Mutating a minibinder against a translation initiation inhibitor

The target is a translation initiation inhibitor from Gammaproteobacteria.

Target sequence: MLRHYNEPTLGIPSFPGSHLVMDDHYIYLSGLTAADLPDGAALLGDIRAETHQIMEYLSRLLAHAECTLDDSVRVDVHLTDLALQADFDAVYARWFSAPFYPTRTCTVSPQLAGGASVEVTLMARRPQQR

Starting binder sequence: NKRKEKILKILSEVLKNADKLDDKEQEKYEIMLDEDVESDDEQGYHLLARVTFKMKKAEKGLKAGDYSKSDYEILKNEFEIAEKRVIRYEKSQ

Co-folded model of the target and the binder:
Amino acid sequence: MLRHYNEPTLGIPSFPGSHLVMDDHYIYLSGLTAADLPDGAALLGDIRAETHQIMEYLSRLLAHAECTLDDSVRVDVHLTDLALQADFDAVYARWFSAPFYPTRTCTVSPQLAGGASVEVTLMARRPQQR
Amino acid sequence: NKRKEKILKILSEVLKNADKLDDKEQEKYEIMLDEDVESDDEQGYHLLARVTFKMKKAEKGLKAGDYSKSDYEILKNEFEIAEKRVIRYEKSQ
């Protein structure tokens, strides 16, 4: 069964998309930047702060579906500059249980919505029926 | 059976000793979990162990000023999710 969900604390999406869509097996989260987050505009340009706030909200979204960041299977990362990756990873990694990381692609996007430095898109797997 | 028993033993040691584990002991249990090639997402035992280790690392970070109290509360919520998953599985057996 397909469900759509928008997190009230994030407000209405500024784009034609849902924060979260899920079927019986997977959870699909829209890409998030700090510009999409409450009070996130103040964080723009600080890669560690942007990353922290994004990961916090991804965790909150997954909790709606009774899942955790450790249920993640796929992550796509868009950075405006690969020089930011080490600082991004230092924060990002703390939200997972090493070495059990989701699969990941990290690429450069010359410009991100709202002037953000990073965007994270995440897919998680729901526990299967028992 | 033997695989579930291994995971339960790891989980039991982690939960019993979480407050007292030093970095070497925690690494030992992380290696034991890594040797289990199947994560136990339907039963939740492997997830519960992983989230427990993540919380323990966050506790050290909280004392060192690397984590906020609100971040720790998020990890506690993840622990509760993992715990409920195990409880639901055990009730279904």

All structures and binding effects here are computed rather than measured, and may be mistaken.

In the first trial, L47N in the binder is expected to lower affinity for the target sharply. L47, on helix 3, rests against target D70, and with asparagine there the binder can no longer be placed reliably. A likely reading is that this spot needs a nonpolar surface, even though the neighboring target residue is charged. The starting design remains the running best.

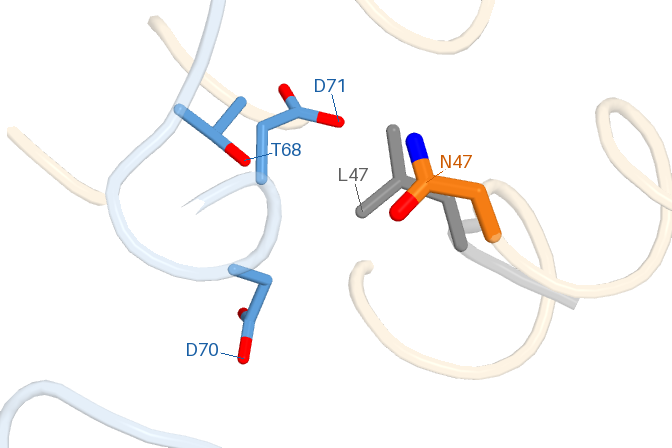
L47N near target T68, D70 and D71, with the variant laid onto the earlier pose, the old side chain in gray, the new one in orange and target residues in blue. The close-ups each come from a single predicted structure, whose polar contacts are dashed; some don't hold up in repeat predictions, and the text doesn't count them.

The next trial tries D41E; binding holds steady, per the model. D41, on helix 3, forms a salt bridge with target R125, whereas the longer glutamate finds no lasting partner. Binder D40 takes over the bridge and binder Q43 also hydrogen-bonds to R125, which may explain the tolerance. The mutation is not kept.

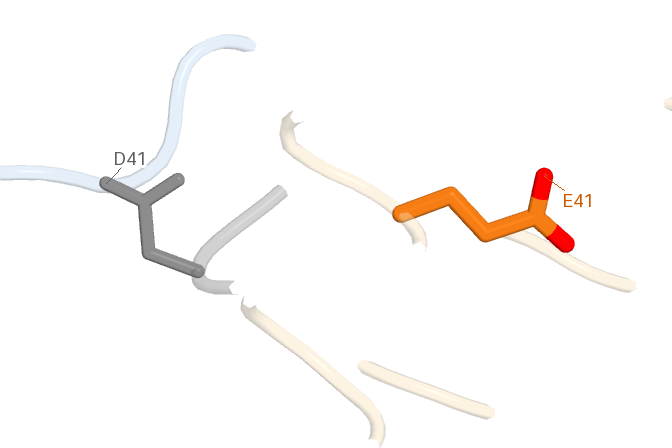
D41E, with the old binder laid onto the new pose and no target residue near enough to draw.

Within the binder, E42Q and D71E together are predicted to increase affinity. On helix 3, residue 42 goes from grazing target Q128 and R130 to resting against R130. On helix 4, binder D71 hydrogen-bonds to target H52 but lies near the like charge of target E56. Glutamate, one carbon longer, forms a salt bridge with target R94 and lies against H52 and W95. Trading repulsion for attraction plausibly helps, but the trial cannot divide the credit. Both mutations enter the running best.

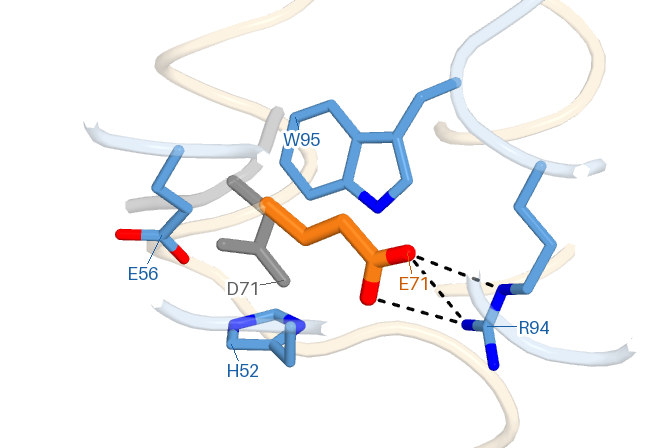
Binder D71E with target H52, E56, R94 and W95.

For D34H, the predicted outcome is essentially no change in affinity. On helix 2, the aspartate touches target P99, while histidine touches the adjacent F100, so one loop contact seems to substitute for another. Binder R50 also loses its hydrogen bond to the backbone of target D70. The running best keeps D34.

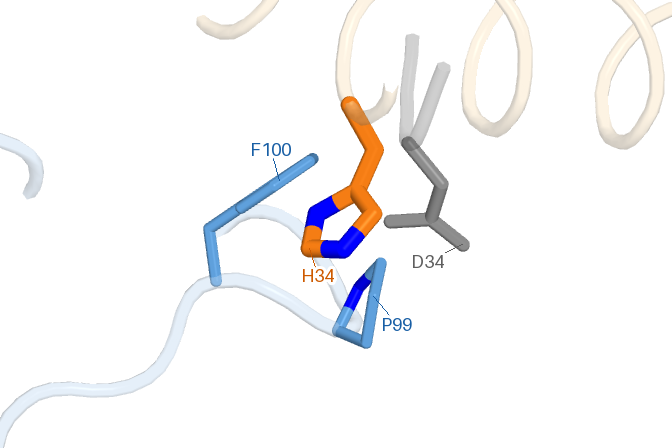
D34H with target P99 and F100.

The sequence containing L33P is predicted to bind about as tightly as the running best. L33, on helix 2, lies against target F100, which proline hardly reaches. Binder V37 and H46 also leave that ring, while binder D40 gains a hydrogen bond to the backbone of target Q128. Proline usually disturbs helices, and the contacts do not clearly explain why it is tolerated. L33 stays.

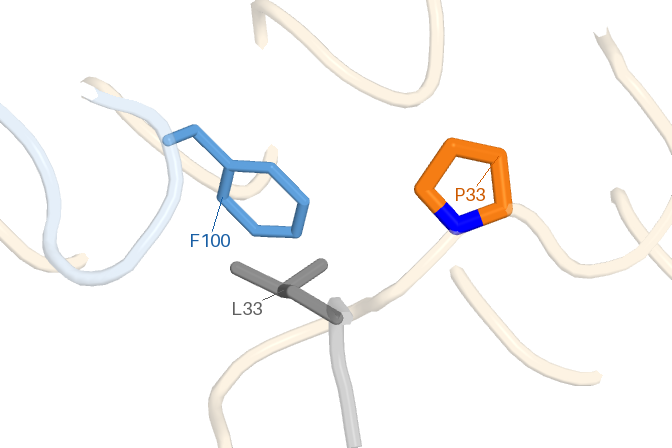
L33P with target F100, the old binder laid onto the new pose.

Y67A in the binder is expected to leave affinity intact. This loop tyrosine leans on target R94, and alanine only brushes it. Removing a whole aromatic ring at no evident cost suggests that the contact contributes little. The running best is unchanged.

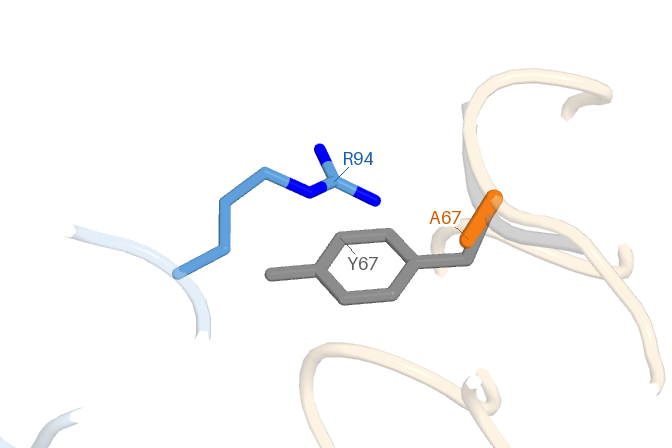
Y67A with target R94.

With I74H, binding drops, per the model. I74, on helix 4, sits against target E56 and W95. Histidine keeps both contacts and adds a hydrogen bond to E56, but binder H46 leaves target F100, and binder R50 loses hydrogen bonds with target D70 and S97. The polar ring may fit this space poorly and shift the binder, so an added hydrogen bond need not be a net gain. I74 stays.

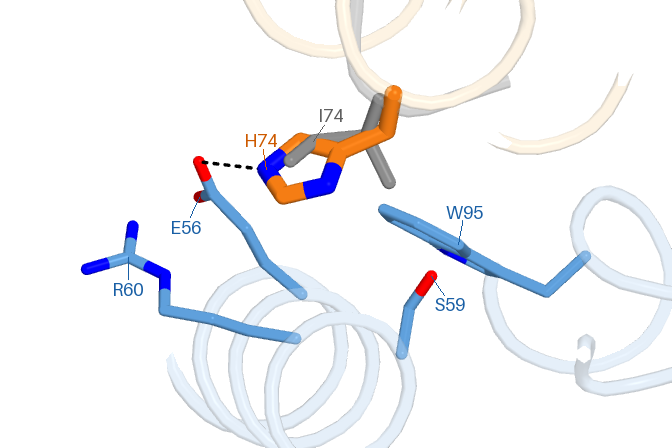
I74H with target E56, S59, R60 and W95.

Within the binder, S68T does not appreciably alter predicted affinity. Serine and threonine at this loop position both just skim target H52, so the added methyl group apparently has little to engage. The mutation is set aside.

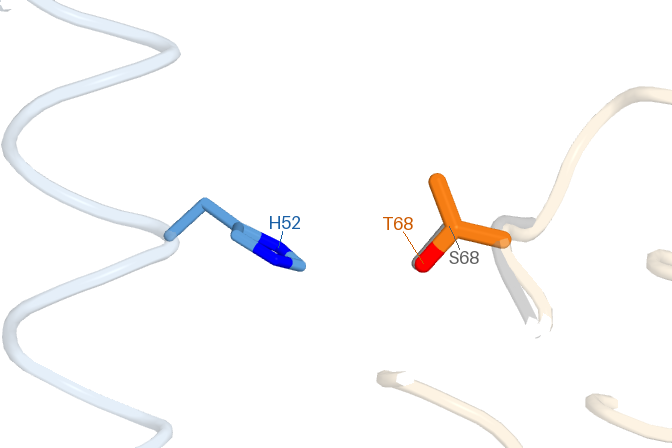
Binder S68T with target H52.

For V37Y, the prediction is no real change in affinity. This loop residue touches target F100 as either valine or tyrosine. Aromatic rings can pair favorably, but here the larger side chain finds no additional partner. The running best keeps V37.

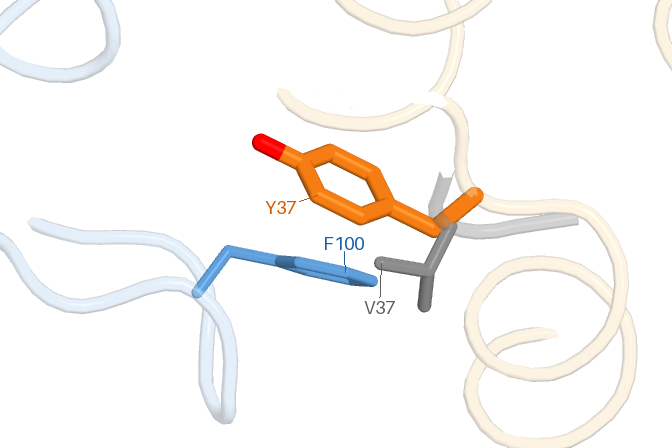
V37Y with target F100.

The sequence containing H46V is modelled as binding with much the same tightness. H46, on helix 3, lies against target F100, while valine makes no consistent contact, and binder V37 also slips off the ring. Several binder residues surround F100, which may make individual contacts dispensable. The mutation is not carried forward.

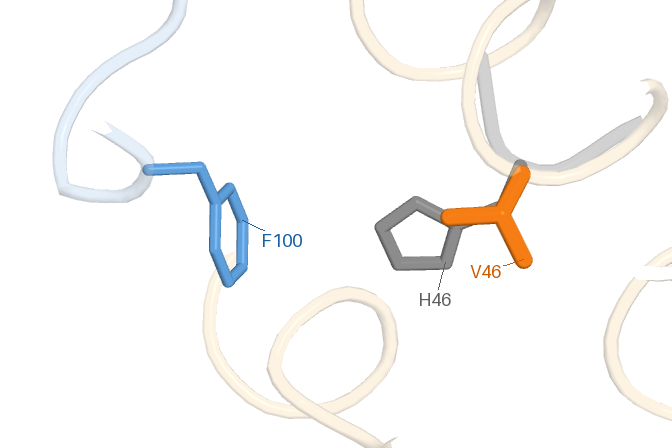
H46V with target F100.

L75E in the binder is expected to lower affinity greatly. L75, on helix 4, rests against target W95, and the glutamate variant has no dependable bound arrangement. Leucine suits the broad nonpolar face of tryptophan, whereas a carboxylate there would probably have to shed water with little in return. L75 stays.

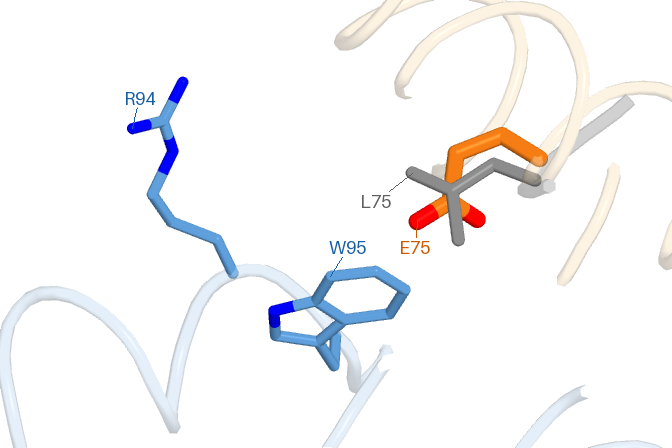
L75E with target R94 and W95.

The next trial tries I74A; modelled binding holds steady. Alanine gives up isoleucine's contact with target E56 but still touches W95. Read alongside I74H, this suggests that position 74 does not need bulk, and accepts a small nonpolar group more readily than a polar ring. The running best retains isoleucine.

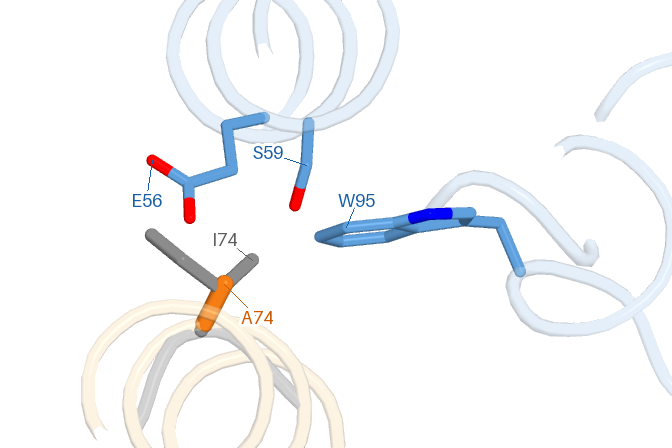
I74A with target E56, S59 and W95.

Within the binder, E30L increases predicted affinity. E30, on helix 2, scarcely reaches target A98, while leucine settles against F100. Binder I31 also meets that ring as V37 and R50 leave it, and binder Y67 gains a hydrogen bond to target R94. The target's A98, P99 and F100 form a nonpolar stretch, which probably suits leucine better than a charged side chain. E30L joins the running best.

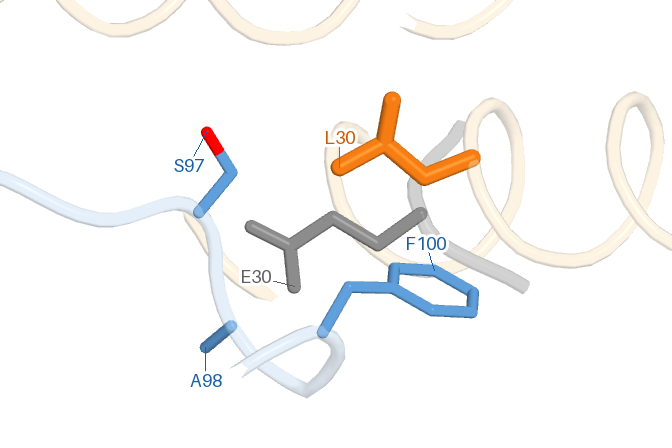
E30L with target S97, A98 and F100, the old binder laid onto the new pose.

For Q42I with V51N, both on helix 3, the predicted outcome is about the same affinity. In the running best, Q42 lies along target P127 to Q129 and hydrogen-bonds to the Q128 backbone; isoleucine loses all of this. V51 only grazes target T68 and D70, while asparagine hydrogen-bonds to D70. The loss and gain may cancel, or both may be minor. Neither mutation is kept.

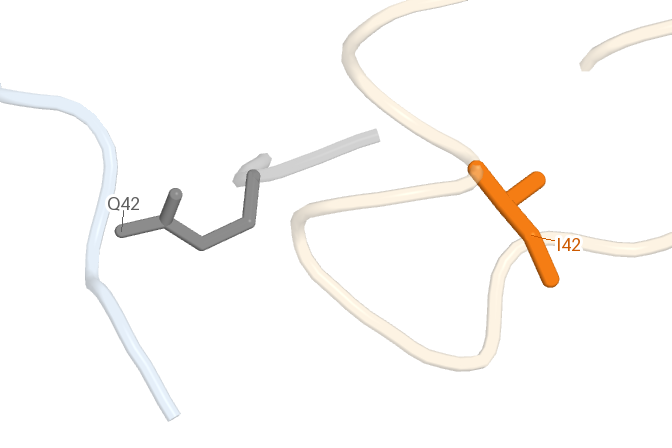
Q42I, with the old binder laid onto the new pose and no target residue within drawing range.

The sequence containing G44R is predicted to bind more tightly. G44, on helix 3, has no stable target contact, whereas arginine hydrogen-bonds to the backbone of target Q128, a role that binder Q42 gives up. The salt bridge to target R125 passes from binder D41 to D40, binder L47 adds a contact with target D71, and binder L30 adds one with target S97. The benefit may come from these adjustments, or from replacing flexible glycine with a residue that favors a helix. G44R joins the running best.

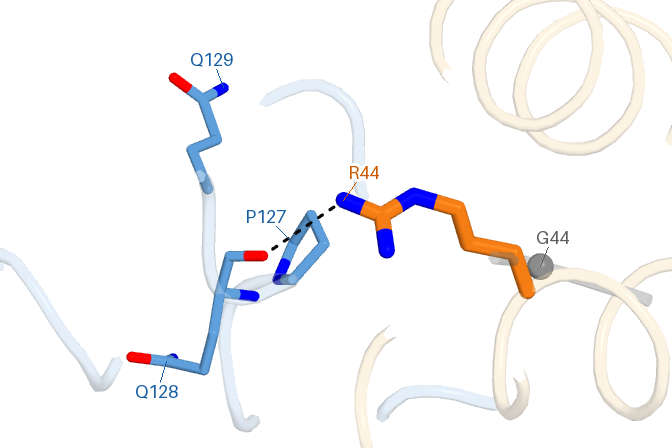
G44R with target P127, Q128 and Q129.

K4L and V51A in the binder are together expected to leave affinity intact. Position 4, on helix 1, makes no lasting target contact as either residue. V51 now rests against target T68 and D70, while alanine only skims D70. Binder R50 shifts from lying against target F100 to hydrogen-bonding with its backbone. As with V51N, valine seems replaceable, though neither substitution is tested alone. The running best is unchanged.

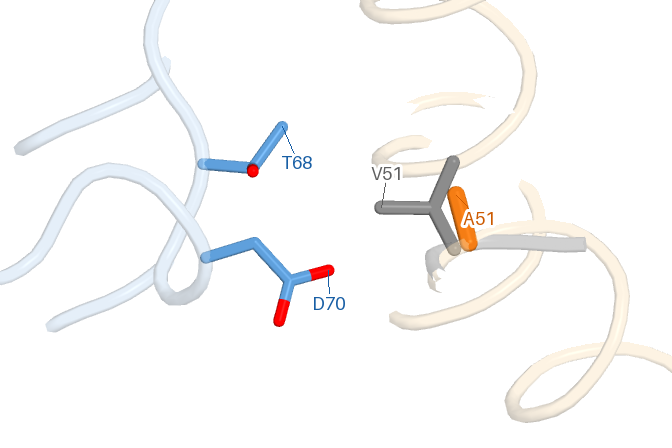
V51A with target T68 and D70.

With E71D and N77M, both on helix 4, binding drops, per the model. Methionine turns a glancing contact with target A63 into a fuller one. Aspartate at binder position 71 keeps the hydrogen bond to target H52, but loses the R94 salt bridge and W95 contact and again sits near the negative E56. This mirrors the earlier D71E trial and suggests that glutamate's reach matters, although a second mutation is present both times. Neither mutation is kept.

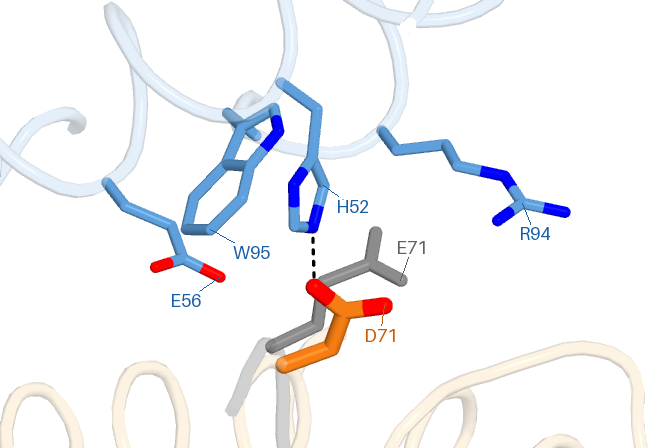
Binder E71D with target H52, E56, R94 and W95.

The best design overall carries E30L, E42Q, G44R and D71E. It is predicted to bind far better than the starting design, and its interface is modelled with confidence.

Final binder sequence: NKRKEKILKILSEVLKNADKLDDKEQEKYLIMLDEDVESDDQQRYHLLARVTFKMKKAEKGLKAGDYSKSEYEILKNEFEIAEKRVIRYEKSQ

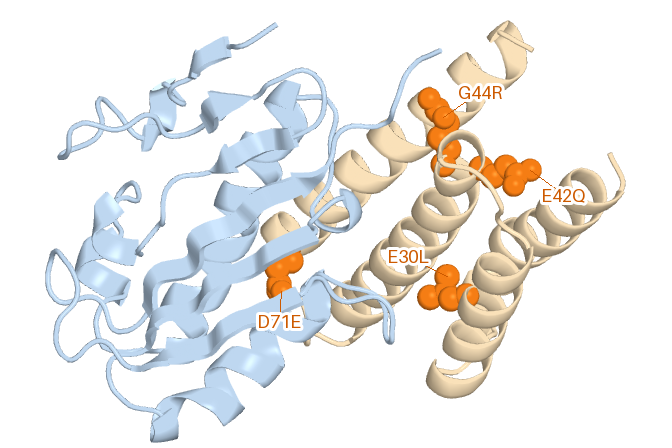
The whole final complex, with the target in pale blue, the binder in pale orange and side chains that differ from the start as orange spheres.

Against this target, the predictions most clearly favor keeping nonpolar side chains at binder positions 47 and 75, with one leucine against target D70 and D71 and the other against W95. They also favor leucine at 30 beside target F100, and arginine over glycine at 44, within reach of the target Q128 backbone. Glutamate at binder position 71, long enough to pair with target R94, appears preferable to aspartate, although that inference rests on paired mutations.

The modelled interface also includes binder R50 and K54, which form salt bridges with target D70, and binder R85 and R88, which pair with target D71 and E66. Binder E78 hydrogen-bonds to target S59 and the L69 backbone, and binder I81 covers target A63 and E66 to T68. None of these binder positions is mutated, so the case for keeping them is structural only. Positions 33, 34, 37, 41, 46, 51, 67 and 68 accept the substitutions tried with little predicted effect.

The predictions argue against asparagine at 47, a negative charge at 75 and histidine at 74, where isoleucine or alanine serves. They favor preserving those nonpolar contacts first, then giving the surrounding charged side chains enough reach to meet a suitable partner.